The target was a ribokinase from Ktedonobacterales, possibly a single domain of it.

Target sequence: MSRQPDFLTLGHVTRDVQADGSFTLGGTVTFAAQTAYHLGLAVAVVTCADAEVARLLLEALPGIALQICPSPQTTTFANRYHEGFRTQYLYERAVDIVETDIPWIGVTALALFSLVL

Starting minibinder: MVTLLNTKILYEPLKDKDGNPMYRATALFEYEQDGEIKTILFSGFISAKNFERESKEFFEKAKTFFRAIADAN

All structures and binding effects are computed estimates, untested by experiment.

The I40Q + F65Q mutant was predicted to perform worse than the starting design, which remained the current lead. Binder I40, on the third strand, had rested against target L8, while F65, on the helix, had covered target L10, I97, V98, E99 and I102. The mutant could not be placed reliably, perhaps because polar amides suited this largely hydrophobic surface poorly.

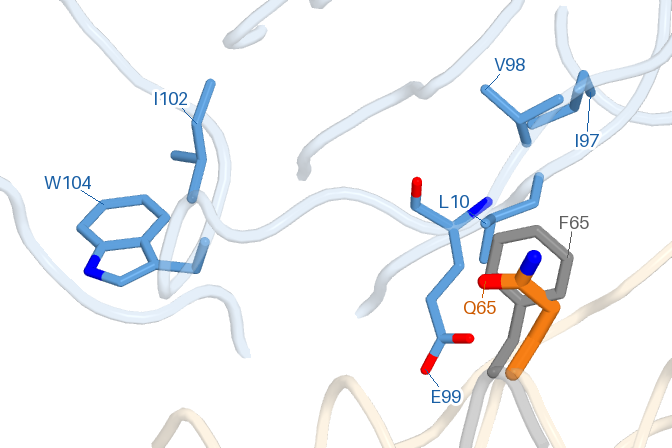
F65Q beside target L10, I97, V98, E99 and I102, with the old side chain gray, the new one orange and target residues blue. Throughout, dashed lines are the polar contacts of just the one model drawn; a bond that most other predictions lack is treated as absent in the text.

For K61Q + F65H, predicted affinity fell relative to the current lead. On the binder's helix, Q61 lost the lysine's faint contact with target D96 and I97, and H65 only grazed target E99 and I102. Binder I40 also left target L8. The smaller, more polar histidine probably covered the patch less well than phenylalanine.

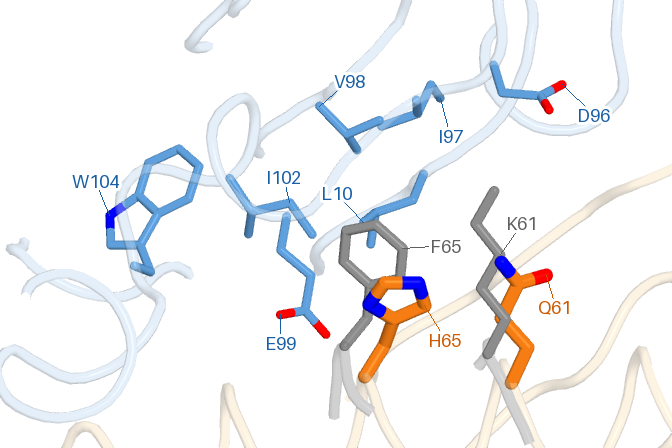
K61Q + F65H near target L10, D96, I97, E99 and I102.

Modeled binding after L14M + S43L moved downward. On the binder's first strand, M14 retained target F77 and Q88 and added L90. However, the binder shifted, and position 43 exchanged its backbone hydrogen bond with target L10 for one with L115. Binder K38 and T39 lost target D6, and new contacts, including a salt bridge from binder K61 to target D96, apparently did not compensate.

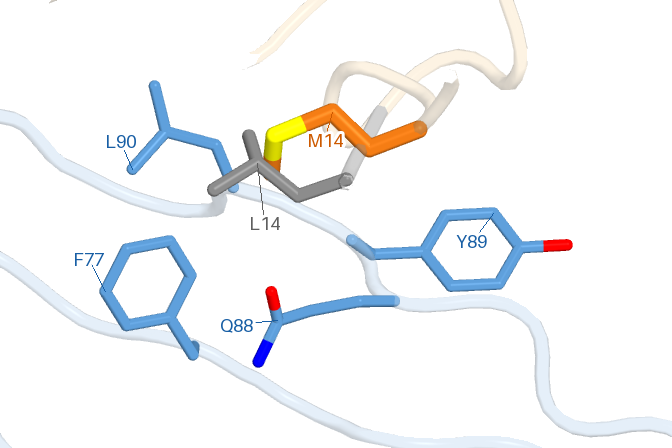
L14M with target F77, Q88, Y89 and L90.

Relative to the current lead, K17W + S43L probably bound far worse. Binder K17, in a loop, had lain against target Y91 and made a backbone hydrogen bond with L90, as binder S43 had with target L10. No reliable complex emerged. The recurrence of S43L suggested that bulk there disturbed strand pairing, although the tryptophan may have contributed.

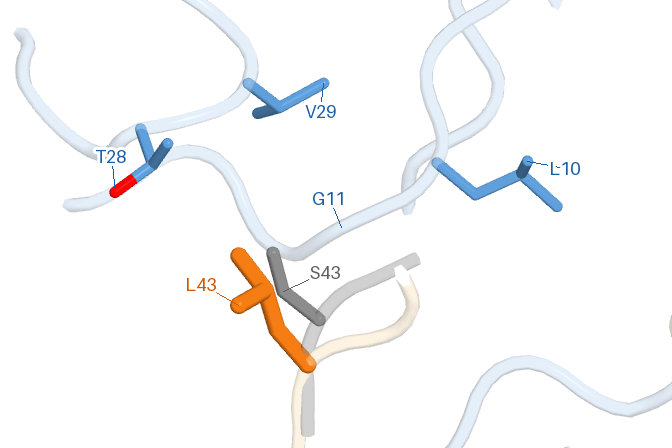
S43L near target L10, G11, T28 and V29.

For E12D + L41F, the modeled interface bound about as well as the current lead's. Neither acid at binder position 12 held a lasting contact. Binder L41 had touched target F7 and T9 and paired its backbone with L8 and L10, whereas F41 met target L112 in a shifted arrangement. Binder A72 gained target W104 while L14 lost target F77, so gains and losses may have balanced.

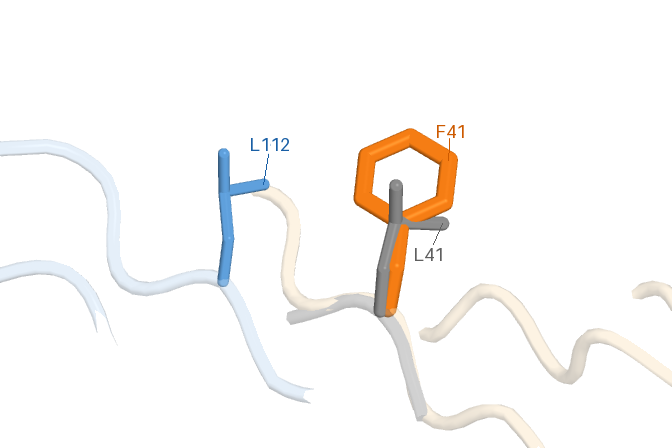
L41F near target L112, with the old binder laid onto the new pose.

With T39A + L41M, affinity was expected to rise, and this mutant became the current lead. Both third-strand positions kept their backbone hydrogen bonds, and A39 still touched target F7. The longer, flexible M41 retained target F7 and T9 while reaching the helical residues T28, V29 and A32. Binder T64 and A68 also gained target F113. Added burial plausibly helped, though neither substitution was tested alone.

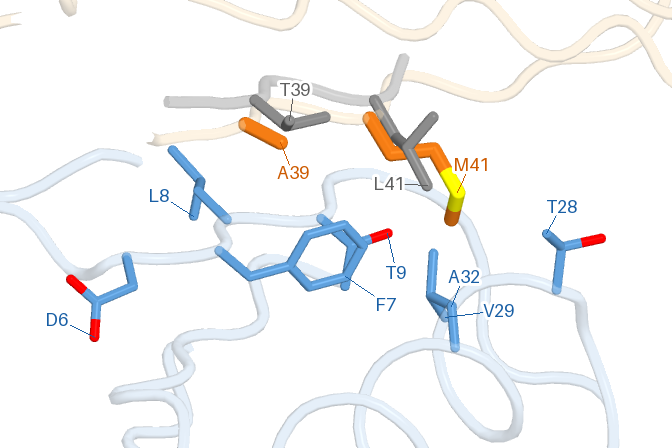
T39A + L41M among target D6, F7, L8, T9, T28, V29 and A32.

The L14I + K38R mutant was predicted to outperform the current lead and replaced it. Binder I14 kept target F77 but gave up Q88. On the third strand, R38 preserved the lysine's contact with target D6 and added a hydrogen bond to Q4. The guanidinium group may have suited this polar loop, while β-branched isoleucine may have steadied its own strand.

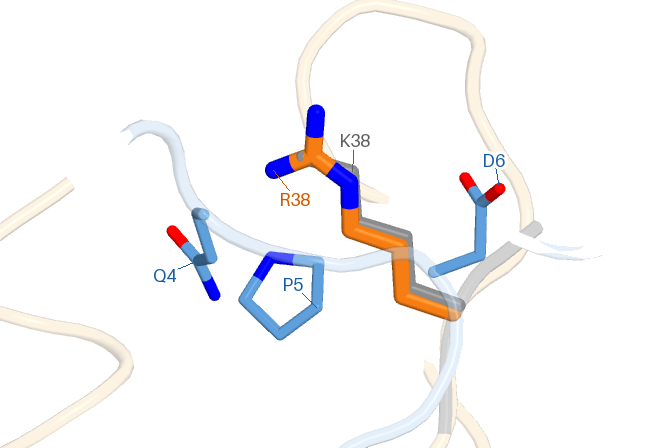
K38R beside target Q4, P5 and D6.

For F42I + F45L, computed affinity fell. Binder I42 touched target L10 as the phenylalanine had. At the far end of that strand, L45 met target L90 and R93 but lost T75, F77 and a backbone hydrogen bond to R93. Removal of the ring beside target F77 was a likely cost.

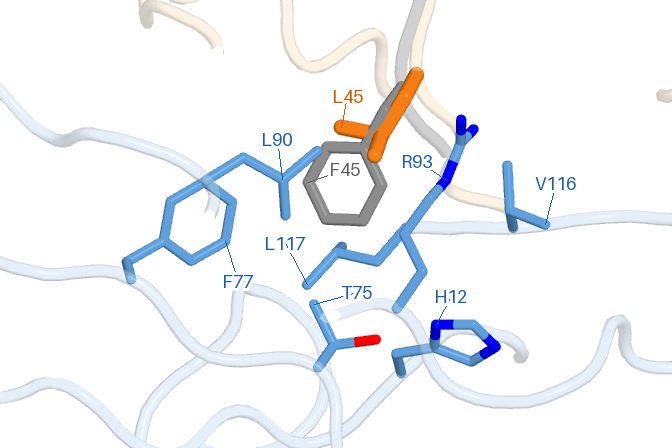
F45L among target T75, F77, L90 and R93.

Modeled binding after A39F + G44N moved upward, making this mutant the current lead. Binder F39 kept the backbone bonds to target D6 and L8 and offered target F7 an aromatic partner. Binder N44 hydrogen-bonded to target R93, where glycine had made no lasting contact. Either change could have supplied the gain.

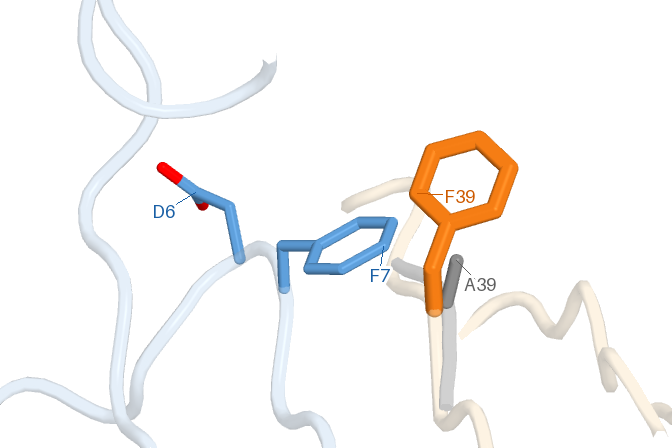
A39F beside target D6 and F7.

E12D + R38F probably bound about the same as the current lead, which was retained. Binder D12 lost a marginal contact with target Q88. Binder F38 lay along target Q4, P5 and D6 without the arginine's hydrogen bond, but binder Y31 now bonded to target Q4, possibly compensating.

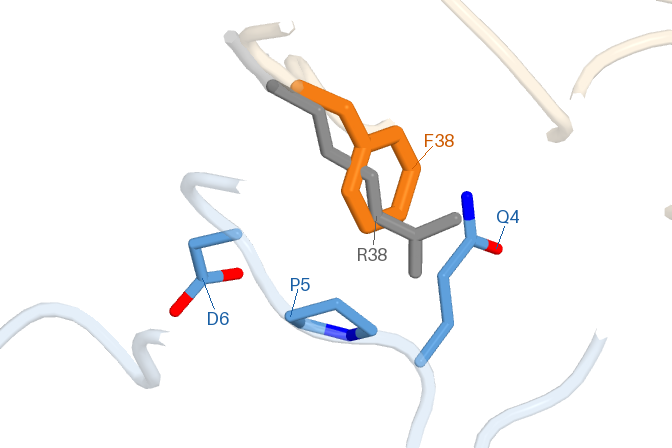
R38F against target Q4, P5 and D6.

For M41L + N44Y, the modeled interface bound much as before, and the lead stood. Binder L41 kept its strand pairing but no longer reached target T28 and A32. Binder Y44 exchanged the hydrogen bond to target R93 for a bond and close contact with D96. Elsewhere, binder L28 gained target F7, F65 gained target L10, and K61 lost its bond to the target I97 backbone. These changes may have offset one another.

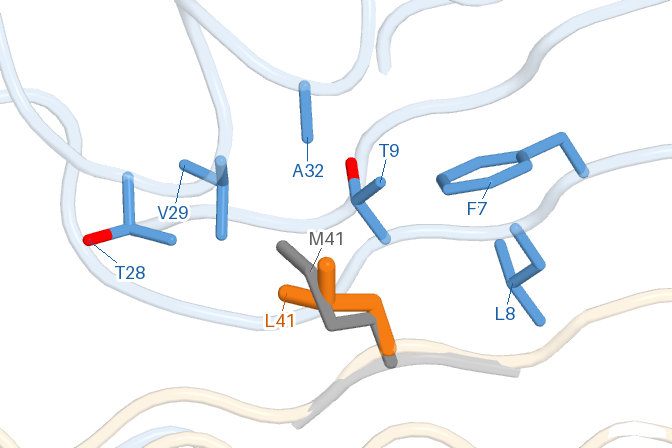
M41L near target F7, T9, T28 and A32.

With K17F + R38N, affinity was expected to fall. Binder F17 preserved the contacts with target L90 and Y91. The short N38 lost the hydrogen bond to target Q4 and only brushed that loop. Since both arginine and phenylalanine had lain against it, insufficient reach was a plausible cause, although K17F could not be excluded.

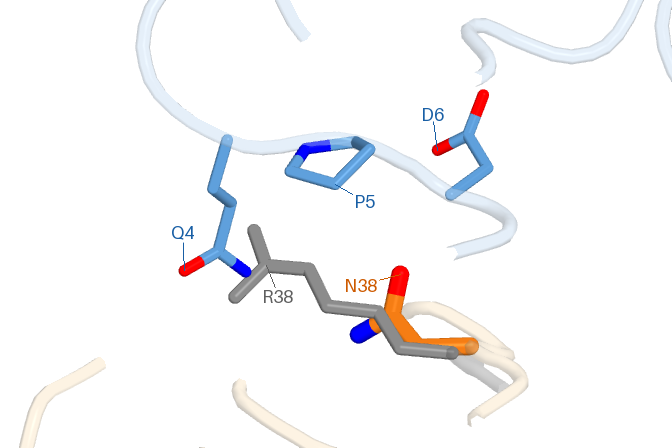
R38N beside target Q4, P5 and D6.

The K15G + F45W mutant was predicted to perform far worse than the current lead. Binder G15 kept its backbone bonds to target Q88 and L90 but had no side chain to lay against T87 and Y89. Binder W45 retained target T75, F77 and R93 and gained T14, yet lost H12, L90 and the backbone bond to R93. Glycine may have loosened the first strand, and the larger indole may have fitted poorly.

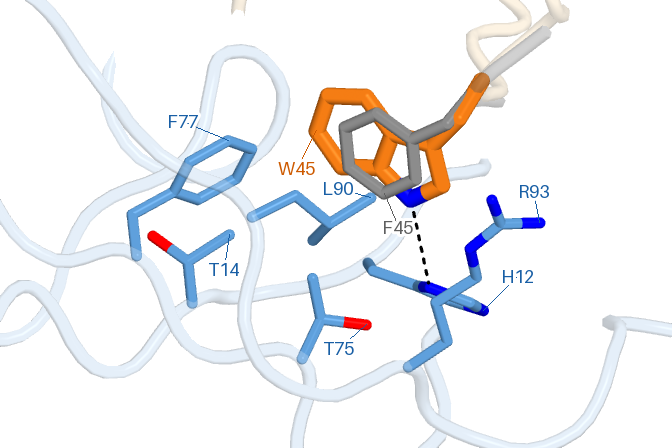
F45W among target H12, T14, T75, F77, L90 and R93.

For T7I + I37K, predicted affinity stayed about level, and neither substitution was kept. Binder position 7 made no lasting target contact with either side chain. Binder K37, like the isoleucine, only skimmed target D6, so its charge apparently added little.

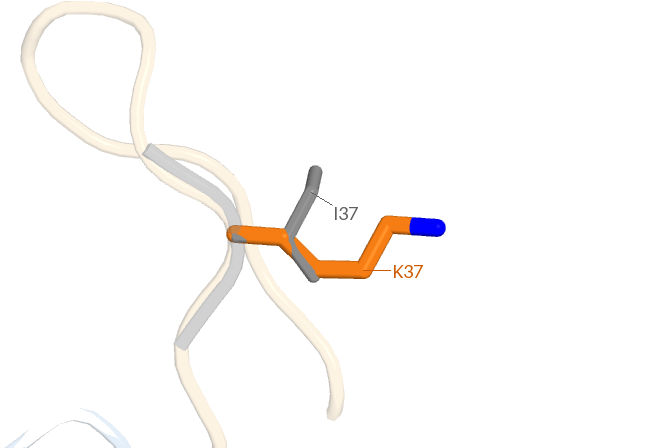
I37K, with no target residue close enough to be drawn.

Modeled binding after R38F + S43F moved sharply downward. Binder F38 lost hold of target Q4 and D6, while F43 met target T28 but lost the backbone bond to L10. Binder I40, M41 and F45 also lost target L8, T28 and H12, respectively. Because R38F had been tolerated earlier, bulk at position 43 was the likelier cause.

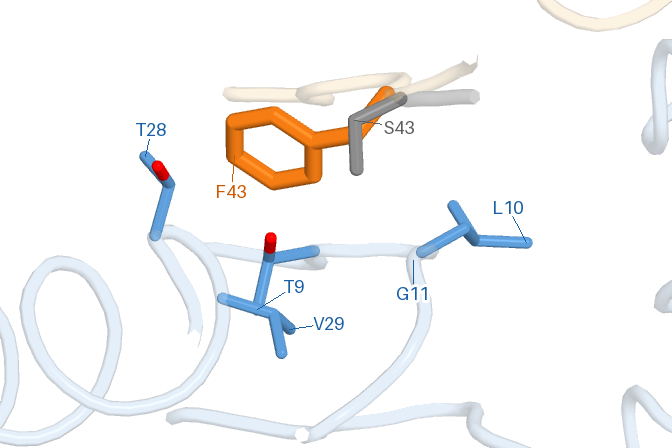
S43F near target T9, L10, G11, T28 and V29.

Relative to the current lead, F39A + F65M probably bound far worse. Binder A39 kept the same contacts with target D6, F7 and L8, though with less surface to offer. Binder M65 retained target I102 but lost I97, V98 and E99, suggesting that hydrophobicity alone could not replace the broad ring. The reversion at position 39 may have shared the cost.

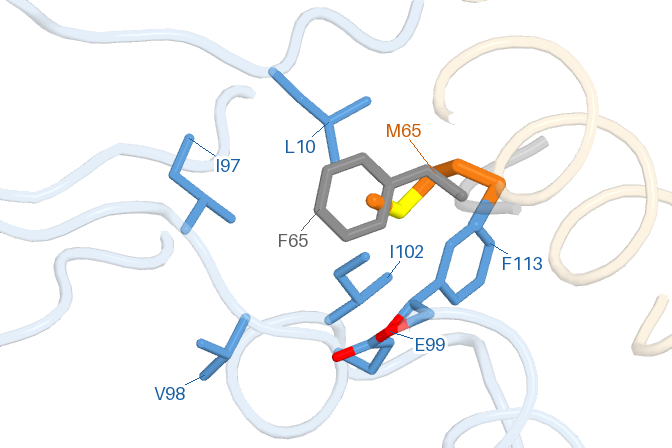
F65M near target I97, V98, E99 and I102.

The best design carried L14I + K38R + T39F + L41M + G44N. Its interface was modeled with confidence, and it was predicted to bind far better than the starting design.

Final sequence: MVTLLNTKILYEPIKDKDGNPMYRATALFEYEQDGEIRFIMFSNFISAKNFERESKEFFEKAKTFFRAIADAN

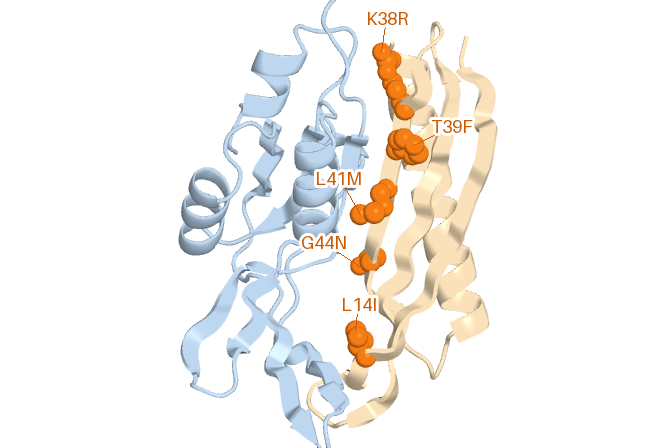
The final complex, with the target pale blue, the binder pale orange and side chains that differ from the start as orange spheres.

Overall, the predictions favored a binder whose backbone paired with two target strands: positions 39, 41 and 43 with target D6, L8 and L10, and positions 15 and 17 with target Q88 and L90. Hydrophobic side chains accompanied this pairing, with binder I14 at target F77, F39 at F7, I40 at L8 and F42 at L10. Methionine at 41 reached the target helix, although leucine was tolerated alongside N44Y. Phenylalanine was preferred at binder 45, beside target F77 and R93, and at 65, over target I97, V98, E99 and I102. The polar margins suited a large side chain such as arginine at binder 38, a hydrogen-bonding one at 44, and lysine at 15 against target Y89.

Because substitutions came in pairs, these preferences remained inferences. The predictions argued most consistently against bulk in place of binder S43 and against replacing F45 or F65, and more tentatively against glycine at 15, asparagine at 38 and glutamine at 40.